Client: What chemical problem does this site on the YjgF-like protein from Clonostachys pose for a nanobody?

Consultant: It is a helical surface where hydrophobic side chains lie among glutamates, glutamines and a lysine. A binder has to cover the greasy part without stranding the polar groups around it. Structures and binding effects here are all model predictions, with no assay behind them.

Client: The target is: MANESSNENFPGRSQLTDLGVGCFNAPGYSTTFAKFANLSNAVTVPANATIIHITGQLGVNDEGELVAGPAQQLLQAFLNVEKNLLAAGARHGWKSVYKCVAYHSPDLNEERLQIYAGLIKEFCGSNKPSQTSVTVPTLWLGAYIEITVEAVVG

The starting nanobody is: QVQLQESGGGLVQAGDSLRLSCAASGREILGYVMGWFRQAPGKEREFVAGISPIGSRIHYADFVKGRFTISRDNVKNTVYLQMNSLKPEDTAVYYCAARGETDISVDREEYDYWGQGTQVTVSS

Here is the predicted structure of the unmutated complex.
């Protein structure tokens, strides 16, 4: 078991630390960027962890239709990730996520980035997973966002 | 960028209830921590309640617990403060505030956008 001294790159303990995940940032730019973006530049996962991979989730309702409006569609994508995390045994949902990749439609603007950042913090809490966000030319169904994550069972 | 407009203040008697509303425009509040502050005559503006972007975290000042409830409706772009069992010491101008960071803060200097306030007066 890793002790708290081996994971002192962030203040306090997090849910990921309790699952054995380490979170790290190099000194300098990486540390500054991690604080700004609420992420970790590097994560480690224990060799004995059961790892969950979540297929890219769109902001669709139970009928498979895109939820109207960018804000509500972004929220629905996060909820769809959480539903599948729970189904795969991540009992605390997003708080077991150590890596998140978001694909955004090309019309991404400051407002959608603000909403995305808020939702990441809301769902991840004090955890700071590794993160990548990029824009892509199109997403299935004309969606605003598609999210894939990696998490640990627990 | 976010414009906030409070409403629902007024003169009430001790023990009464009052519901404050804060309508937001210009931006969707889903991305913001929202808060209520108040300022009594001769006092500094103080934290009353805060709510995270989707409401999974809520924080109340110690003097408020049990009497006030903060809520938000992100579809209507509105934040509410339900105030029950009002006391004369609750008399103040109540302000709605929005914070672009994602943690609730009790520090008024951490909030980026403010409404003009609504007066609540509680007579004994």
């Amino acid at each position: 078991m890793a002790n708290e001294s081996s994971n002192e790159n962030f203040p306090g303990r997090s849910q990921l630390t309790d699952l054995g995940v380490g979170c790290f940032n190099a000194p300098g730019y990486s540390t500054t960027f991690a604080k700004f973006a609420n992420l970790s530049n590097a994560v480690t996962v224990p060799a004995n962890a059961t790892i969950i991979h979540i297929t890219g989730q769109l902001g669709v309702n139970d009928e498979g239709e895109l939820v109207a409006g960018p804000a509500q569609q972004l929220l629905q994508a996060f909820l769809n990730v959480e539903k599948n995390l729970l189904a795969a045994g991540a009992r605390h949902g997003w708080k077991s996520v150590y890596k998140c990749v978001a694909y955004h439609s090309p019309d991404l603007n400051e407002e959608r980035l603000q909403i995305y950042a808020g939702l990441i913090k809301e769902f991840c809490g004090s955890n700071k997973p590794s993160q990548t966000s990029v824009t892509v030319p199109t997403l299935w169904l004309g969606a605003y966002i598609e999210i894939t994550v990696e998490a640990v069972v627990g | 960028q976010v414009q906030l407009q409070e409403s629902g203040g007024g003169l009430v008697q001790a023990g009464d209830s009052l519901r404050l509303s804060c309508a937001a425009s210009g931006r969707e509040i889903l991305g913001y921590v929202m808060g209520w502050f108040r300022q009594a005559p001769g006092k500094e503006r103080e934290f009353v309640a805060g709510i995270s972007p989707i409401g999974s975290r809520i924080h109340y000042a110690d003097f408020v617990k049990g009497r006030f409830t903060i809520s938000r409706d992100n579809v209507k772009n509105t934040v509410y403060l339900q105030m029950n069992s009002l006391k004369p010491e609750d008399t103040a101008v109540y302000y709605c505030a929005a914070r672009g960071e994602t943690d609730i803060s009790v520090d008024r200097e951490e909030y980026d956008y403010w409404g003009q306030g609504t007066q609540v007066t509680v007579s004994s």

I number each chain sequentially, without an antibody scheme. The first step is I54F+G100R. Would that variant be a stronger or a weaker candidate for binding?

Consultant: The binder's I54, in CDR2, rests against target E122 and F123 and hydrogen-bonds to E122 through the backbone. G100, in CDR3, has a backbone hydrogen bond to target Q114. Weaker, the prediction says. No reliable pose emerges, and either larger side chain could be crowding the helix.

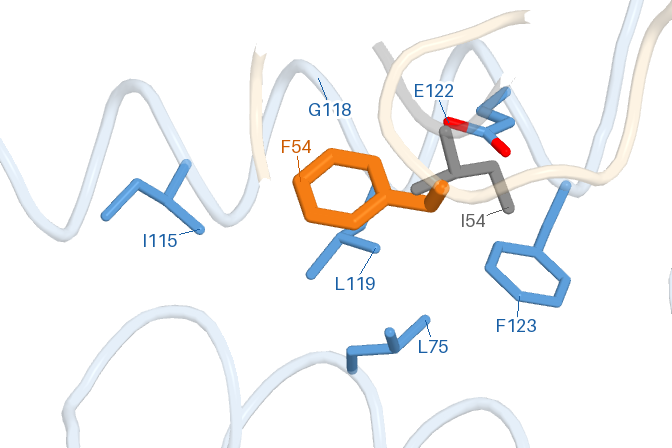
I54F beside target L119, E122 and F123, with the old side chain gray, the new one orange and target residues blue. These views use one predicted model apiece and draw its polar contacts as dashes; a bond that most other predictions lack is treated as absent in the text.

Client: How would binding shift if the starting design took on L30Q+P53H?

Consultant: L30, in CDR1, lies against target A71 and I115, and P53, in CDR2, against E122. Predicted binding weakens sharply, and the placement becomes uncertain. Polar glutamine plausibly suits that hydrophobic patch poorly, though histidine may share the blame.

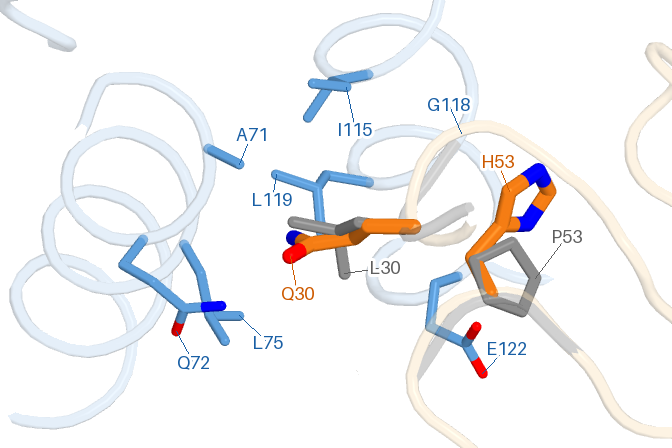
L30Q+P53H overlaid on the earlier pose, near target A71, I115 and E122.

Client: Is S52T+G100A a weaker or stronger partner?

Consultant: S52, in CDR2, hydrogen-bonds to target E122, and G100 has its backbone bond to Q114. Stronger, the model suggests, so this becomes the running best. T52 keeps its bond, while A100 only grazes Q114. The added methyl groups might steady the loops, but the contacts don't explain the gain.

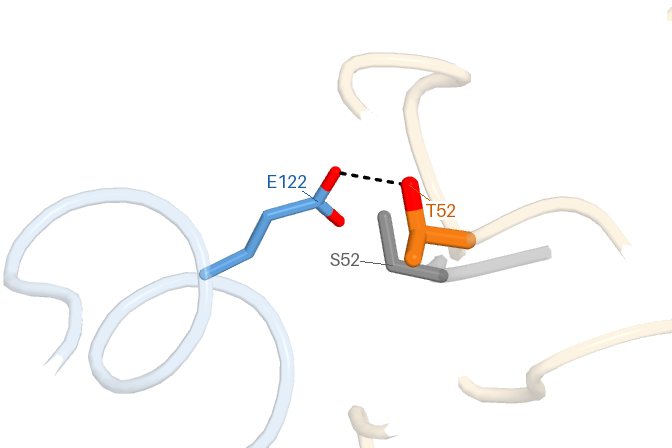
S52T beside target E122.

Client: Any binding penalty from adding L30Y+T102K?

Consultant: L30 covers target A71 and I115, and T102, in CDR3, leans on target K121. Yes, a large predicted penalty, with no dependable pose. Tyrosine may be too bulky for the patch, and the new lysine could repel K121.

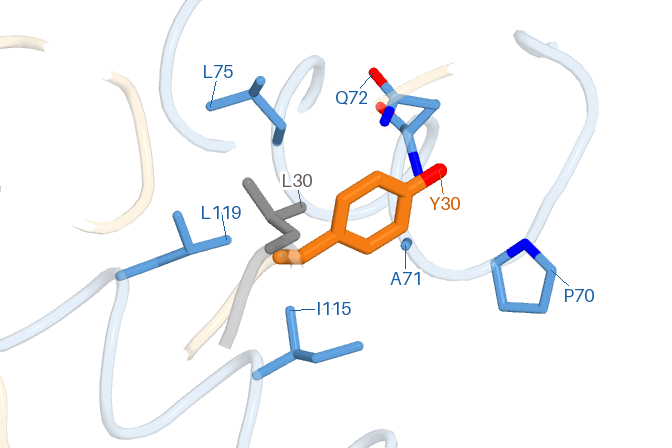
L30Y overlaid on the earlier pose, near target A71, L75, I115 and L119.

Client: Would T52I+I54R make a stronger or a weaker candidate?

Consultant: Both positions hydrogen-bond to target E122, and I54 also meets F123. Much weaker, the model indicates, and it cannot place the binder with confidence. Isoleucine has no hydroxyl to offer E122, and arginine brings a charge toward F123. Either could be costly.

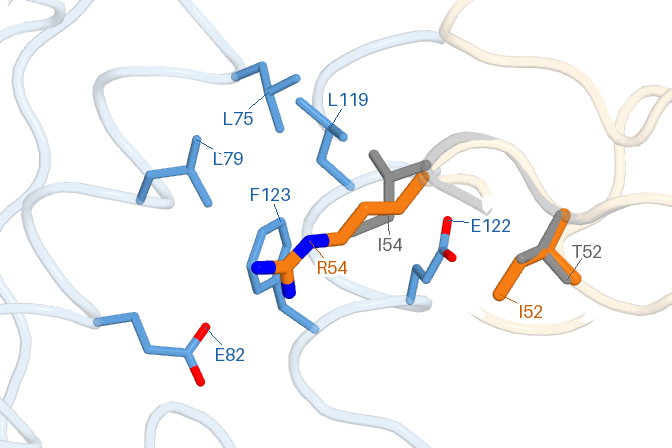
T52I+I54R overlaid on the earlier pose, near target L119, E122 and F123.

Client: How would binding shift with R27S+Y32F?

Consultant: In CDR1, R27 forms a salt bridge with target E110 and lies along E111, while Y32 just brushes Q114. It would likely weaken. S27 hardly reaches E111, and F32 stays as marginal as the tyrosine. The lost charge pair is the likelier cause.

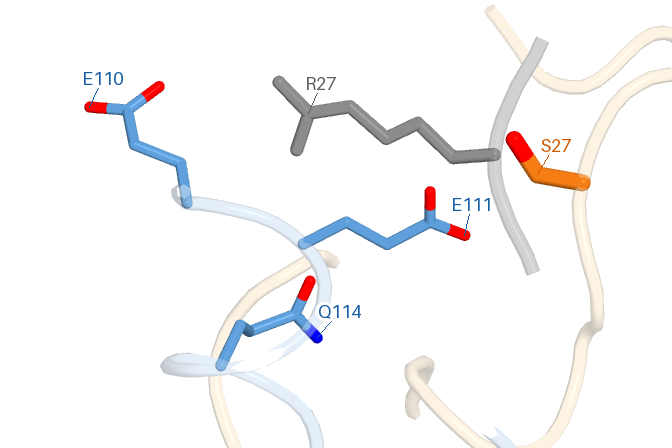
R27S beside target E110, E111 and Q114.

Client: Is L30P+Y32S a weaker or stronger partner?

Consultant: L30 sits on target A71 and I115, and Y32 at the edge of Q114. Far weaker in the prediction, with no settled pose. Proline could bend CDR1 and cover less of the patch, while serine removes a ring that may support the loop.

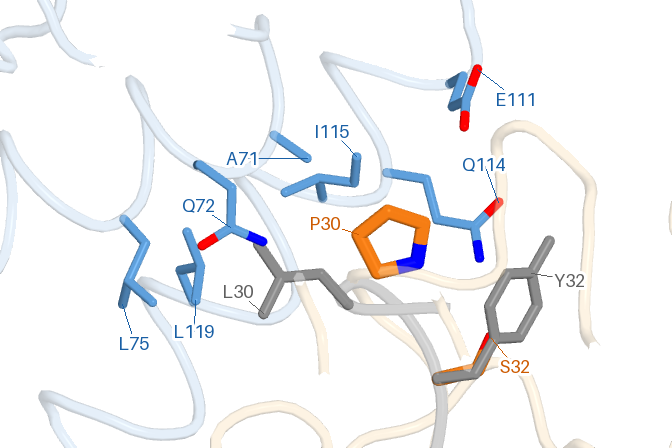
L30P+Y32S overlaid on the earlier pose, near target A71, Q114 and I115.

Client: Any penalty from E28D+P53W?

Consultant: E28, in CDR1, contacts target A71 and has a backbone hydrogen bond to E111. P53 now only skims E122. Yes, a predicted penalty. W53 spreads over target I115, G118 and E122, and binder R57 pairs with E122, though close to the like charge of K121. Meanwhile D28 only grazes A71 and Q72, L30 loses I115, and R27 trades E110 for a salt bridge with E111. The new contacts seem to come at the expense of CDR1's fit.

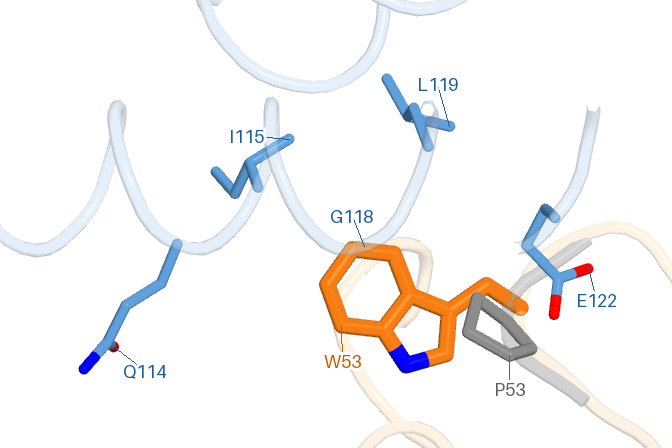
P53W beside target I115, G118 and E122.

Client: Would G31L+P53W be a stronger or a weaker candidate?

Consultant: G31, in CDR1, lightly touches target Q114 and I115, as P53 does E122. Much weaker, by prediction, and no credible pose forms. W53 allowed a pose in the previous step, so I suspect there is too little room for leucine, at least beside tryptophan.

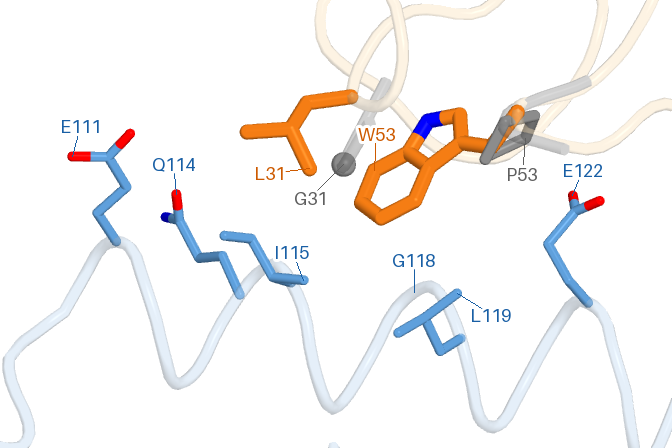
G31L+P53W near target Q114, I115 and E122.

Client: How would binding shift with Y32F+P53R?

Consultant: Y32 has only a glancing contact with target Q114, and P53 with E122. It would probably strengthen, and this is the new running best. R53 lies over target G118 and makes a backbone hydrogen bond to E122, while R27 switches its salt bridge from E110 to E111. F32 remains peripheral. Arginine looks the likelier contributor, since a glycine leaves room on the helix for a long side chain, but neither mutation is tested alone.

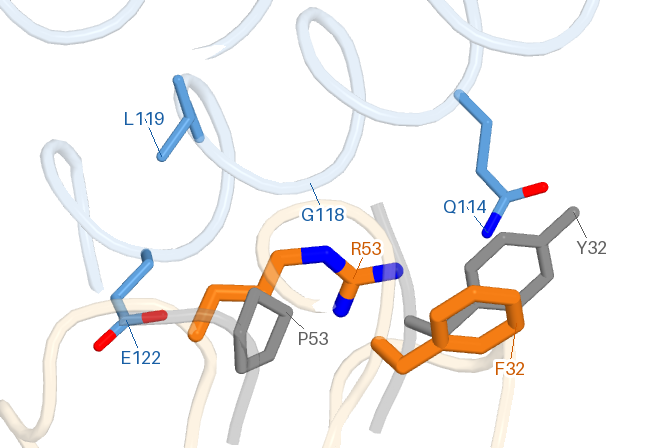
Y32F+P53R near target Q114, G118 and E122.

Client: Is F32Y+R57K a weaker or stronger partner?

Consultant: F32 scarcely meets target Q114, and R57, in CDR2, scarcely meets E122. Stronger, it appears from the model, so the running best takes K57 and regains Y32. Both contacts stay faint and offer no explanation.

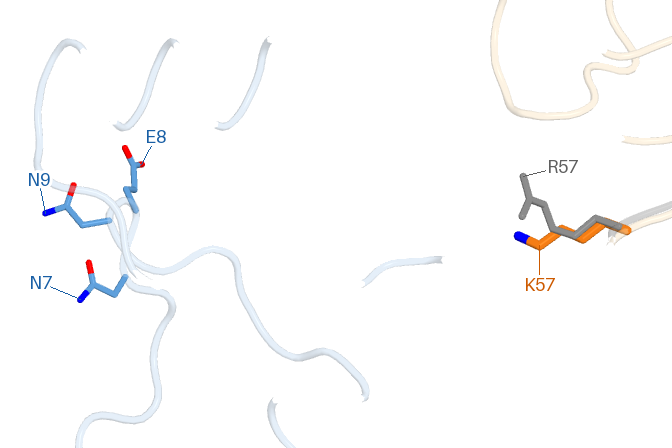
R57K with target N7, E8 and N9.

Client: Any penalty from R27K+T102K?

Consultant: In this design R27 again pairs with target E110 and lies along E111, while T102 rests on K121 and hydrogen-bonds to it. Yes, a penalty is predicted. K27 keeps the E111 contact but loses the salt bridge, and K102 holds no stable contact. Arginine's reach and threonine's hydroxyl may both be missed.

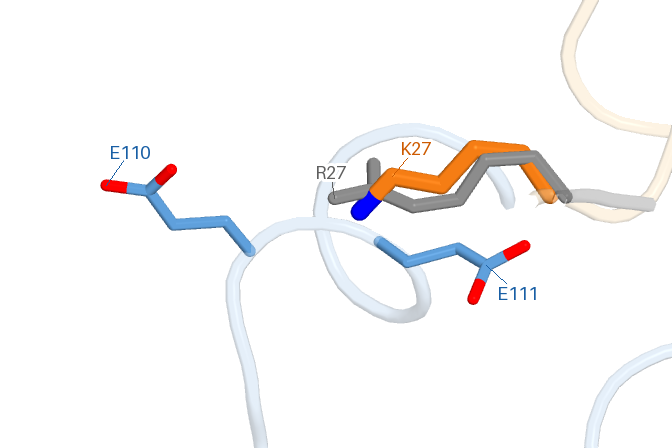
R27K beside target E110 and E111.

Client: Would T52L+S56P be a stronger or a weaker candidate?

Consultant: T52 hydrogen-bonds to target E122. S56, also in CDR2, sits against that glutamate and bonds to it through both backbone and side chain. Far weaker, the model suggests. L52 still touches E122 without bonding, and P56 has no lasting contact. Proline lacks both a hydroxyl and a backbone NH, so the pair probably strips the glutamate of its partners.

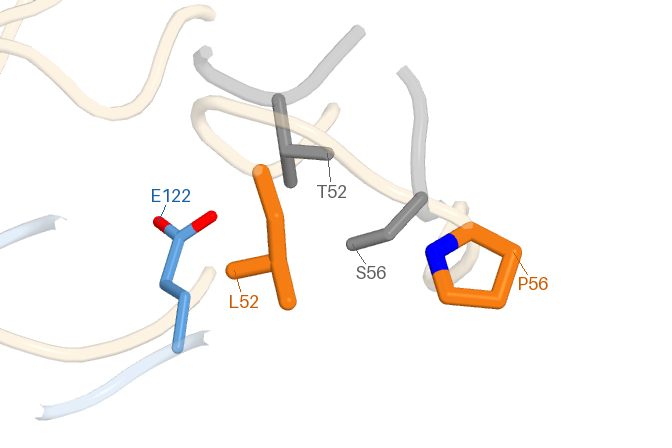
T52L+S56P beside target E122.

Client: How would binding shift with L30V+R53E?

Consultant: L30 now nestles among target A71, L75, I115 and L119, while R53 covers G118 and has its backbone bond to E122. It would likely weaken greatly, and the pose is unresolved. Valine may be too short for the patch, and glutamate could repel E122.

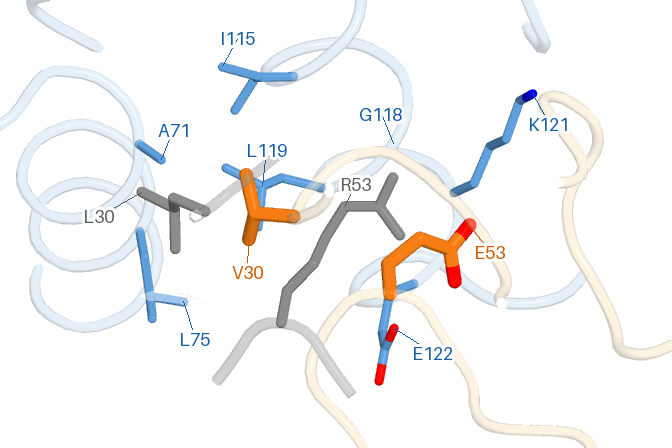
L30V+R53E overlaid on the earlier pose, near target A71, I115, G118 and E122.

Client: Is Y32I+I54S a weaker or stronger partner?

Consultant: Y32 brushes target Q114, and I54 lies against E122 and F123, with its backbone bond to E122. Much weaker in the prediction, without a trustworthy pose. Serine would leave F123 less covered, and isoleucine may not replace the ring's support of CDR1.

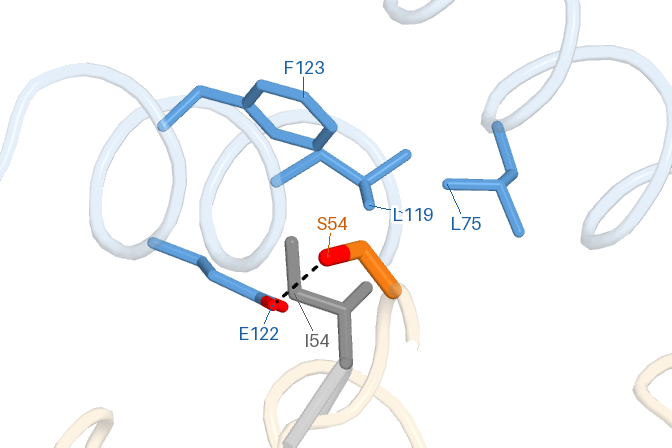
I54S beside target L119, E122 and F123.

Client: Which design comes out best overall?

Consultant: The one carrying S52T+P53R+R57K+G100A. It is predicted to bind far better than the start, with a confidently modelled interface. Its sequence is: QVQLQESGGGLVQAGDSLRLSCAASGREILGYVMGWFRQAPGKEREFVAGITRIGSKIHYADFVKGRFTISRDNVKNTVYLQMNSLKPEDTAVYYCAARAETDISVDREEYDYWGQGTQVTVSS

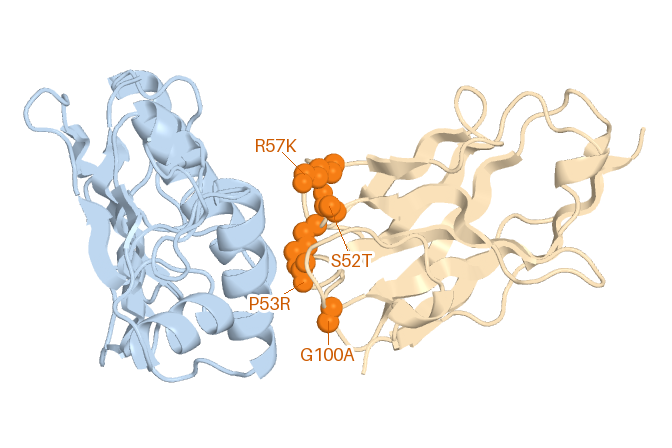
The final complex, with the target pale blue, the binder pale orange and side chains that differ from the start as orange spheres.

Client: So what does this target want from a binder?

Consultant: The predictions favor two main holds. One is binder L30 on the hydrophobic patch of target A71, L75, I115 and L119. The other is CDR2 around target E122, with hydroxyls at T52 and S56, backbone bonds from R53, I54 and S56, R53 over G118, and I54 against F123.

Around these, they favor binder R27 for target E110 and E111, E28 for A71 and E111, a tiny G31 by Q114, an aromatic residue at 32, and T102 for K121. Framework N74 and V75 also meet target Q72. Binder A100 and K57 belong to improving steps, for unclear reasons.

They argue against replacing L30 or I54, removing hydrogen-bond donors around E122, adding bulk at 31, and setting like charges together with E53 or K102. Every step changes two residues, so each single-position preference remains an inference.